The target is a PepSY domain-containing protein from Mesorhizobium sp. YM1C-6-2, and the sequence used here may represent one domain of it. The binding site lies mainly on its β-strands, which offer nonpolar side chains and exposed backbone, with additions from nearby loops and a helix.

Target sequence: MTANPAPAQNFCAARAEMVKSLADKFKENPTAVGQIDGSAVIEVFVSEKGSWTILATDTNGQSCVVSAGEGFEFNVAALGEGA

Starting design, a 77-residue minibinder: SLDRIPHIQLQESVDANGRPRYRALVVVLAREGGKMKFRPVAAYDLSEDEADELRRAWKGSARRALRFLRKALRRLQ

Computed backbone of the complex, before any changes:
Amino acid sequence: MTANPAPAQNFCAARAEMVKSLADKFKENPTAVGQIDGSAVIEVFVSEKGSWTILATDTNGQSCVVSAGEGFEFNVAALGEGA
Amino acid sequence: SLDRIPHIQLQESVDANGRPRYRALVVVLAREGGKMKFRPVAAYDLSEDEADELRRAWKGSARRALRFLRKALRRLQ
């Protein structure tokens, strides 16, 4: 019943370009990093408003968007201010 | 899935003498009540050099980050 193959929505770019775009467009900055496997990391970017983006970045320096959304809940009471 | 991958956050604070203190906070992503959050599962102290390495990994390359993560995650085994 799928009438139309959707284009693959892999937003991929060089990591530096992706990081700059997230900071510039969404004020999302790197917050946590994890290992997917021996050749790639997963990186979580979060803004002060709670928007978030998760990237997968390989050892070739390509980052692709895995997921994004709103409503990231974090405990910031001890900070009192941003960055 | 993402809720099974440990992530590292750098936690910076100061001790009672005003000197910097660094910790690796090990977290997993969790979705609770329709919201995304980090759930802490472990923590350990970092030296100043280790904290600098983590900062450089975030500004550098996946290869550098993998080296740091591999070392950090072995401490959890």

Nothing here has been assayed; every structure and every effect on binding is a model's prediction. Each variant is made from the best design so far, called the baseline, and compared with it. Residues belong to the binder unless assigned to the target.

## Variant 1: Pro6 to Ala, Lys35 to Glu

Next to the baseline, the variant with Pro6 to Ala and Lys35 to Glu is predicted to bind far worse. Loop residue Pro6 originally grazes target Val33, Gly34 and Gln35, while Lys35, in strand 3, grazes target Gly71 and Glu73. The variant cannot be placed reliably on the target. Repulsion between the two glutamates is plausible, but neither edit can be singled out.

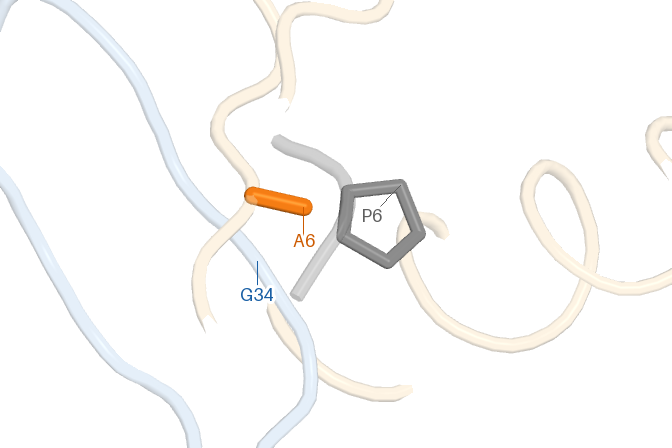
Pro6 to Ala near target Gly34, with the variant laid onto the baseline pose, the old side chain gray, the new one orange and the target blue. Only one of the repeated predictions is pictured each time, with dashes for its possible hydrogen bonds; the text counts only contacts that most of the models share.

## Variant 2: Pro6 to Ile, Ile8 to Leu

The edits are Pro6 to Ile and Ile8 to Leu, and the result is a looser predicted binder than the baseline. Ile8, in strand 1, originally forms a backbone hydrogen bond with target Val33. Leucine lacks the β-branching that favors strands, which may matter, but with paired edits and no dependable pose this remains conjecture.

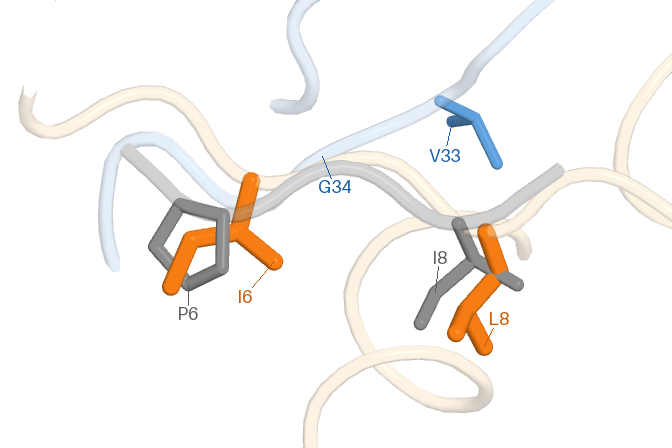
Pro6 to Ile and Ile8 to Leu near target Val33 and Gly34, laid onto the baseline pose.

## Variant 3: His7 to Leu

Against the baseline, the His7 to Leu variant wins by a wide margin on predicted affinity. In strand 1, histidine lies against target Ala32, Val33, Gly34 and Ile42. Leucine retains the first two, and Gln9 gains a hydrogen bond to the backbone of target Thr31. This nonpolar patch probably suits a hydrocarbon better than a polar ring that must shed water. The variant becomes the baseline.

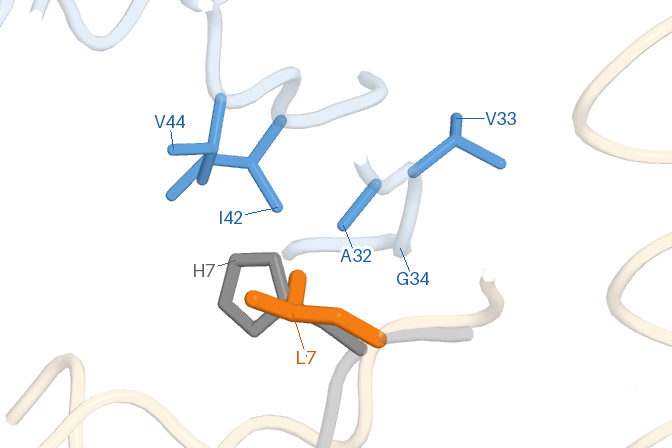
His7 to Leu with target Ala32, Val33, Gly34, Ile42 and Val44.

## Variant 4: Leu66 to Tyr

When the Leu66 to Tyr variant is set against the baseline, its computed binding is about the same. This helix 2 residue shifts from target Gln35, Gly38, Ser39 and Val41 to target Val33, Gly34 and Gln35. Lys59 and Ala62 reach target Arg15, but Leu69 loses target Val33 and Gly34, and the Gln9 hydrogen bond disappears. Gains and losses appear to cancel, and Leu66 stays.

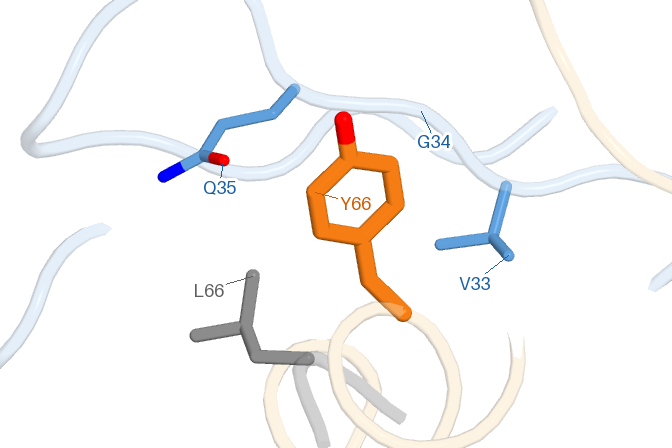
Leu66 to Tyr with target Val33, Gly34 and Gln35, the old binder laid onto the new pose.

## Variant 5: Lys35 to His, Ala62 to Tyr

The model indicates that Lys35 to His with Ala62 to Tyr weakens the interface. Where Lys35 rests on target Gly71, histidine hydrogen-bonds to its backbone and meets target Glu73. In helix 2, Ala62 touches target Thr57; tyrosine adds target Val41, Asp58 and Thr59 and bonds to the backbone of target Ser39, a residue Leu66 now loses. The added contacts do not explain the decline.

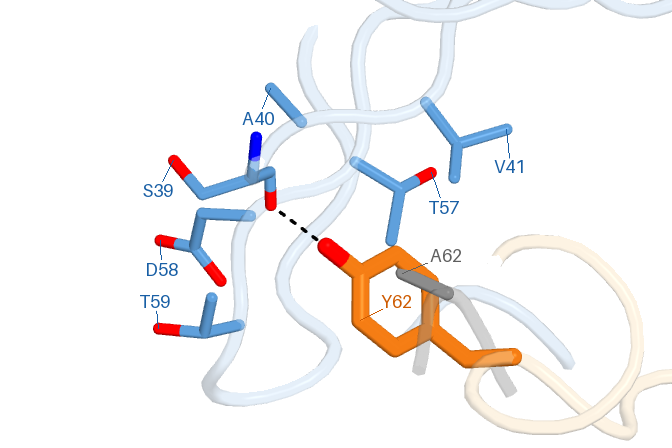
Ala62 to Tyr with target Ser39, Val41, Thr57, Asp58 and Thr59.

## Variant 6: Ala62 to Trp

The binder bearing Ala62 to Trp is expected to engage the target less tightly than the baseline does. The indole exchanges target Thr57 for target Val41 and Thr59, and Leu69 loses target Val33. This isolated edit suggests that bulk at position 62 disturbs the seating of helix 2, which could also apply to tyrosine.

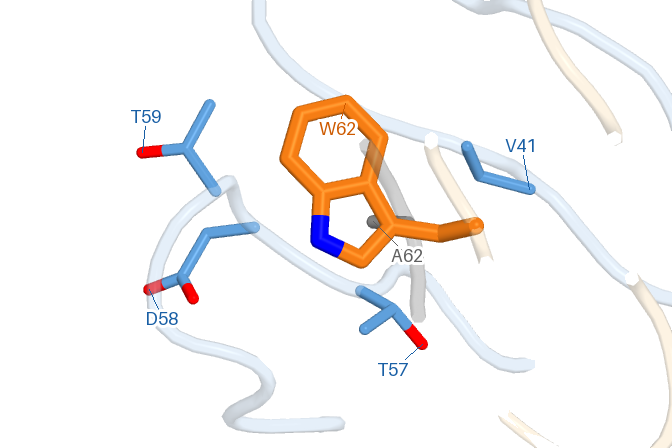
Ala62 to Trp with target Val41, Thr57, Asp58 and Thr59.

## Variant 7: Arg21 to Val, Phe38 to Tyr

Compared with the baseline, the variant with Arg21 to Val and Phe38 to Tyr is predicted to bind about equally well. Position 21, in strand 2, makes no lasting target contact in either form. In strand 3, tyrosine preserves the ring's contacts with target Thr31, Ala32, Val44 and Phe72 and adds a hydrogen bond to that threonine. The bond may only repay the cost of desolvating the hydroxyl. Neither edit is kept.

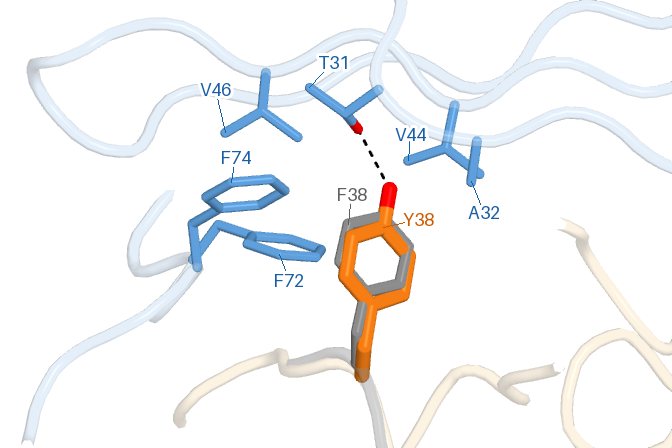
Phe38 to Tyr with target Thr31, Ala32, Val44 and Phe72.

## Variant 8: Lys59 to Arg, Gly60 to Ala

Here the edits are Lys59 to Arg and Gly60 to Ala, and the modelled binder is about as tight as the baseline. These helix 1 positions go from no persistent contact to brushing target Arg15. Arg63 gains a hydrogen bond to the backbone of target Ser39, while Gln9 loses its own. The exchange seems even, and the baseline stands.

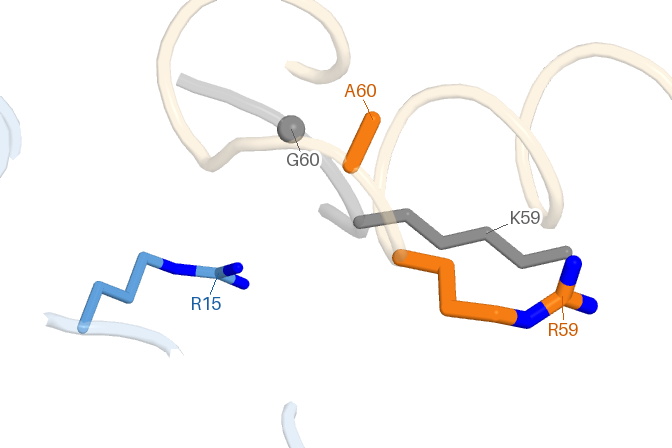
Lys59 to Arg and Gly60 to Ala beside target Arg15.

## Variant 9: Pro6 to Phe, Gln9 to Ser

Against the baseline, the variant with Pro6 to Phe and Gln9 to Ser roughly ties on predicted affinity. Phenylalanine, like proline, only skims the target. In strand 1, serine gives up target Ala32 but maintains the hydrogen bond to target Thr31. Neither original side chain appears essential, though both stay.

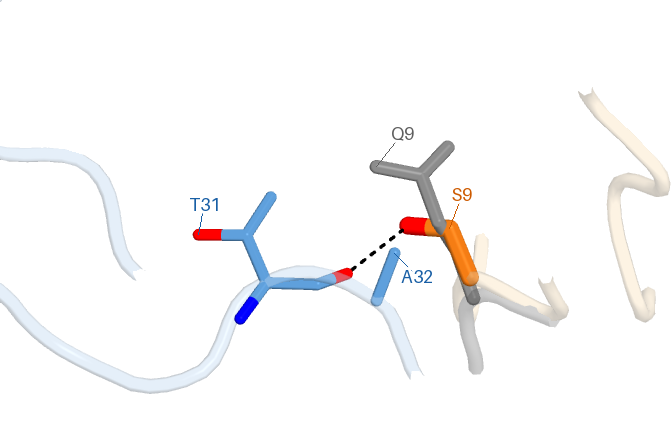
Gln9 to Ser with target Thr31 and Ala32.

## Variant 10: Ala57 to Val

Set against the baseline, the Ala57 to Val variant shows superior computed binding. Alanine, in helix 1, has no consistent target contact, whereas valine reaches target Val33, and Ala65 settles against target Val41. The added methyl groups probably bury more nonpolar surface. This edit joins Leu7 in the new baseline.

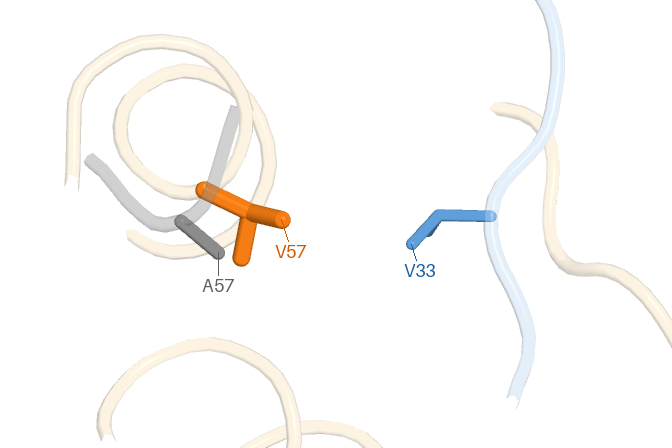
Ala57 to Val beside target Val33.

## Variant 11: Ile8 to Val

According to the model, Ile8 to Val leaves the interface about as strong as before. The backbone hydrogen bond with target Val33 persists, although Phe38 loses target Val46. Both side chains are β-branched, so either probably supports this main-chain pairing. Ile8 is retained.

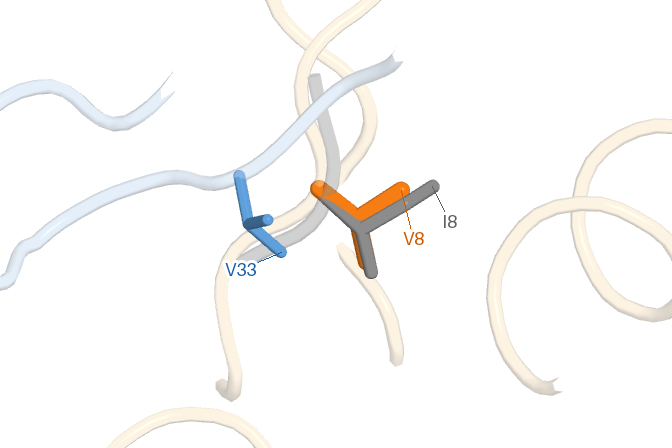
Ile8 to Val beside target Val33.

## Variant 12: Met36 to Phe, Leu66 to Thr

The binder bearing Met36 to Phe and Leu66 to Thr is predicted to engage the target far less tightly than the baseline does. In strand 3, phenylalanine keeps methionine's contacts with target Trp52 and Phe72 and its backbone bond with target Glu73. Threonine, however, scarcely reaches the surface that Leu66 covers, and Gln9, Val57 and Arg63 also lose contacts. A short, polar residue at 66 is the likelier cause, though it is not tested alone.

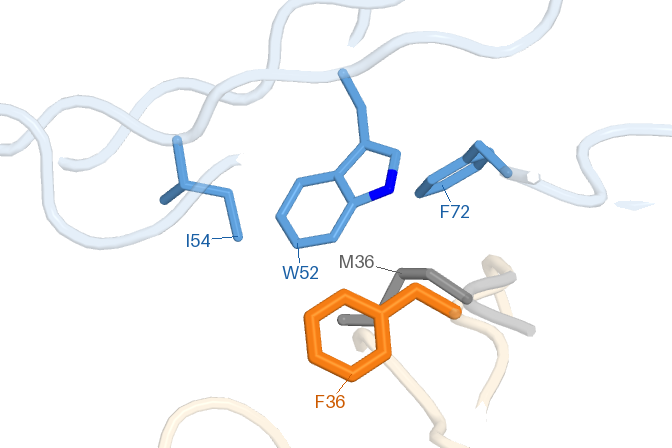
Met36 to Phe with target Trp52, Ile54 and Phe72.

## Variant 13: Trp58 to Asn, Ala62 to Leu

Next to the baseline, the variant with Trp58 to Asn and Ala62 to Leu binds worse in the model. Trp58, in helix 1, lies on target Pro30 and Thr31, and its backbone hydrogen-bonds to target Arg15. Asparagine loses that bond and makes only glancing contact. Leu62 presses on target Val41 and Thr57, which alanine merely brushes, while Arg63 and Ala65 lose contacts. Lost nonpolar surface at 58, crowding at 62, or both could be responsible.

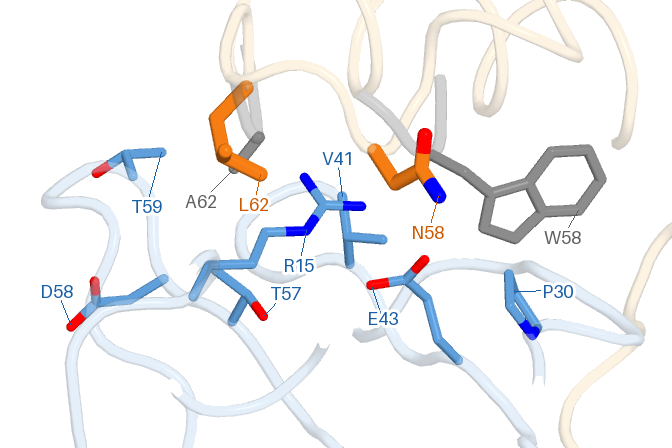
Trp58 to Asn and Ala62 to Leu with target Arg15, Pro30, Val41, Glu43 and Thr57.

## Variant 14: Trp58 to Leu, Ser61 to Gly

The edits are Trp58 to Leu and Ser61 to Gly, and the result is a tighter predicted binder than the baseline. Leucine keeps the backbone bond to target Arg15 but moves from target Pro30 and Thr31 to target Ala32 and Val33. Loop residue 61 now grazes target Arg15 and Glu43. Leu2 gains target Ile42 and Ile54, and Ile5 gains target Gly34, although Val57 leaves target Val33 and Gln9 loses its hydrogen bond.

A compact hydrophobic residue and a more flexible loop may together let the binder settle more closely. Both edits are carried forward.

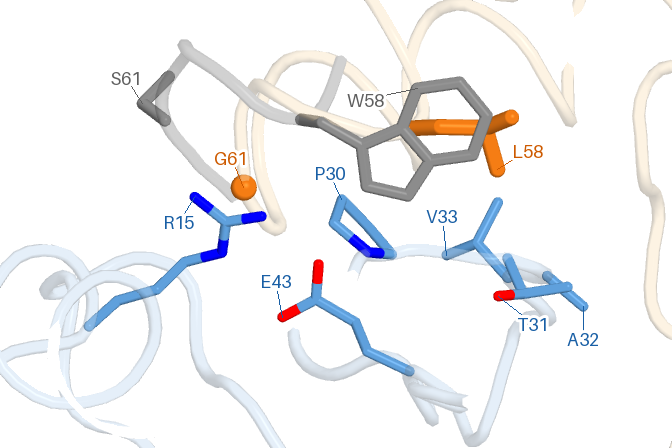
Trp58 to Leu and Ser61 to Gly with target Arg15, Pro30 through Val33, and Glu43.

## Variant 15: Lys37 to Trp

Against the baseline, the Lys37 to Trp variant comes out about level on predicted affinity. Either side chain rests on target Glu73 from strand 3. Met36 adds a backbone bond with target Gly71 and Pro40 reaches target Ala78, without evident benefit. The large ring itself finds no new partner, and Lys37 stays.

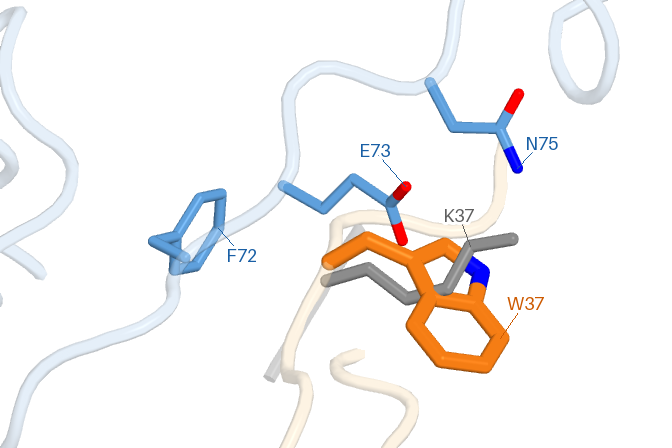
Lys37 to Trp with target Phe72, Glu73 and Asn75.

## Variant 16: Gln9 to Met

When the Gln9 to Met variant is set against the baseline, its computed binding is essentially indistinguishable. Methionine keeps the contact with target Ala32 and adds target Thr31. Together with the serine result, this suggests a permissive position. The edit is not adopted.

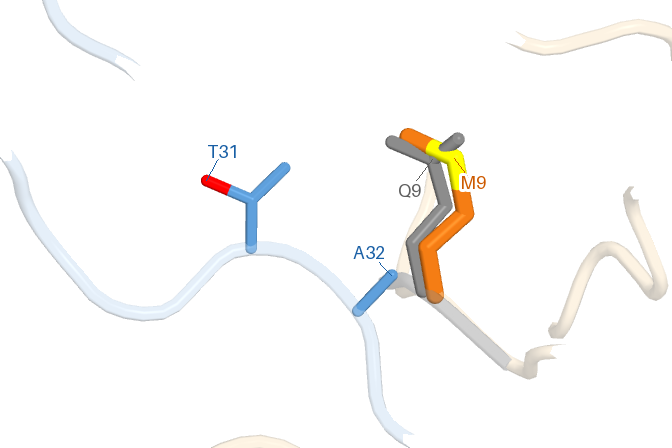
Gln9 to Met with target Thr31 and Ala32.

## Variant 17: Leu7 to Phe, Ala62 to Pro

The model indicates that Leu7 to Phe with Ala62 to Pro weakens the interface. Phenylalanine adds target Gly34 and Val44 to leucine's contacts. Proline keeps target Thr57, Asp58 and Thr59 but loses target Val41. An aromatic ring may fit position 7 less well, or proline may seat helix 2 less well than alanine; the pair cannot distinguish these explanations.

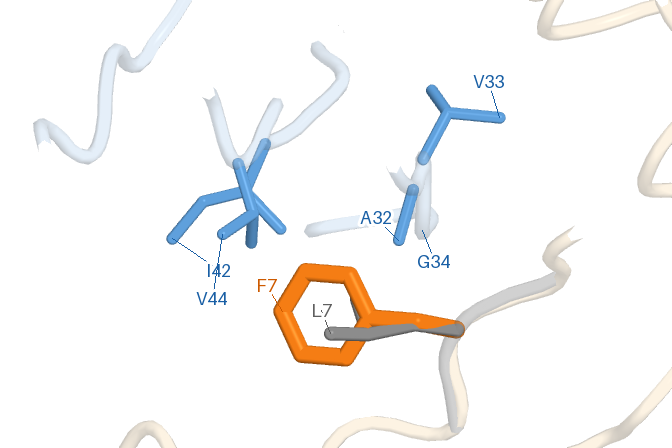
Leu7 to Phe with target Ala32, Val33, Gly34, Ile42 and Val44.

## Variant 18: Ala65 to Leu

The binder bearing Ala65 to Leu is expected to engage the target much less tightly than the baseline does. From helix 2, alanine lightly touches target Val33 and Val41. Leucine presses against both and against target Glu43, while Leu2, Ile5 and Ala62 lose contacts. The larger side chain probably acts as a wedge, gaining local contact at the expense of the wider fit.

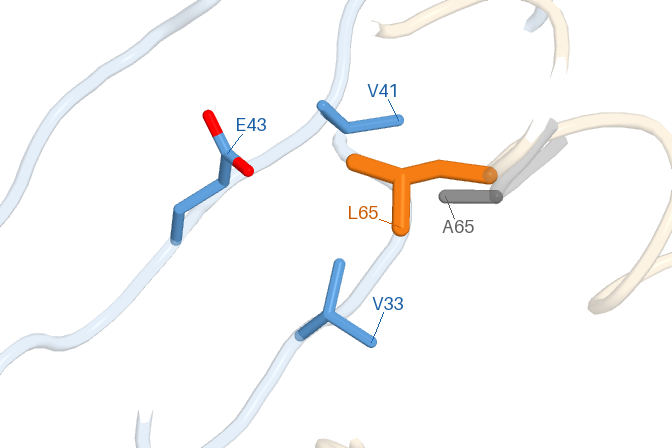
Ala65 to Leu with target Val33, Val41 and Glu43.

## Variant 19: Leu58 to Ile, Leu69 to Arg

Compared with the baseline, the variant with Leu58 to Ile and Leu69 to Arg is predicted to bind worse. Isoleucine shifts from target Ala32 and Val33 to target Pro30 and Thr31, losing the backbone bond to target Arg15. In helix 2, arginine keeps target Gln35 but loses target Gly34. Either β-branching in helix 1 or a charge in place of nonpolar Leu69 could account for the result.

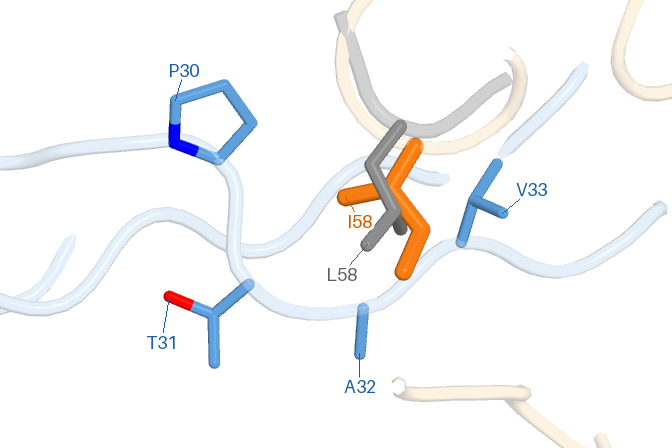
Leu58 to Ile with target Pro30, Thr31, Ala32 and Val33.

## The resulting design

The best design is variant 14, which carries His7 to Leu, Ala57 to Val, Trp58 to Leu and Ser61 to Gly. It is predicted to bind far better than the starting design, and its interface is modelled with confidence.

Final sequence: SLDRIPLIQLQESVDANGRPRYRALVVVLAREGGKMKFRPVAAYDLSEDEADELRRVLKGGARRALRFLRKALRRLQ

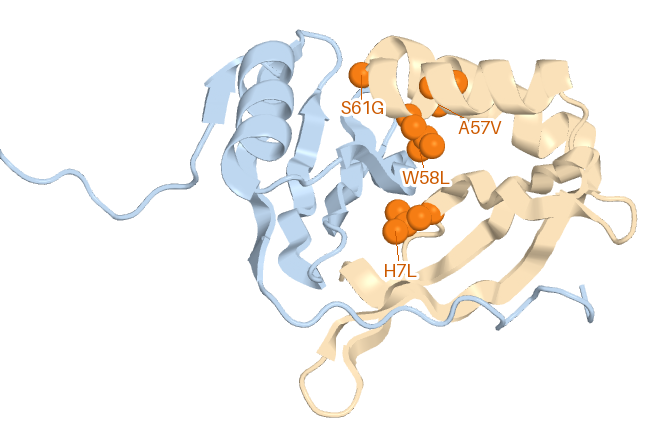
The final complex, with the target pale blue, the binder pale orange and the side chains that differ from the start as orange spheres.

The predictions favor a binder that pairs with the target's backbone, through Ile8 at target Val33 and Met36 at target Glu73, and covers the nonpolar surface nearby. Leucines at 7 and 58 meet target Ala32 and Val33, with Leu58 favored in combination with Gly61. Met36 and the ring of Phe38 cover target Phe72. Valine at 57 helps when introduced, although its direct contact does not persist.

Along helix 2, the predictions favor alanine at 62 and 65 and larger, mostly nonpolar side chains at 66 and 69, though the case against the alternatives at those last two rests on paired edits. Positions 9 and 37 tolerate quite different residues. The changes to avoid are bulk at 62 or 65, histidine at 7 and, less certainly, short polar residues at 58 or 66. On this target, predicted binding depends more on matching each side chain to the available space than on adding contacts.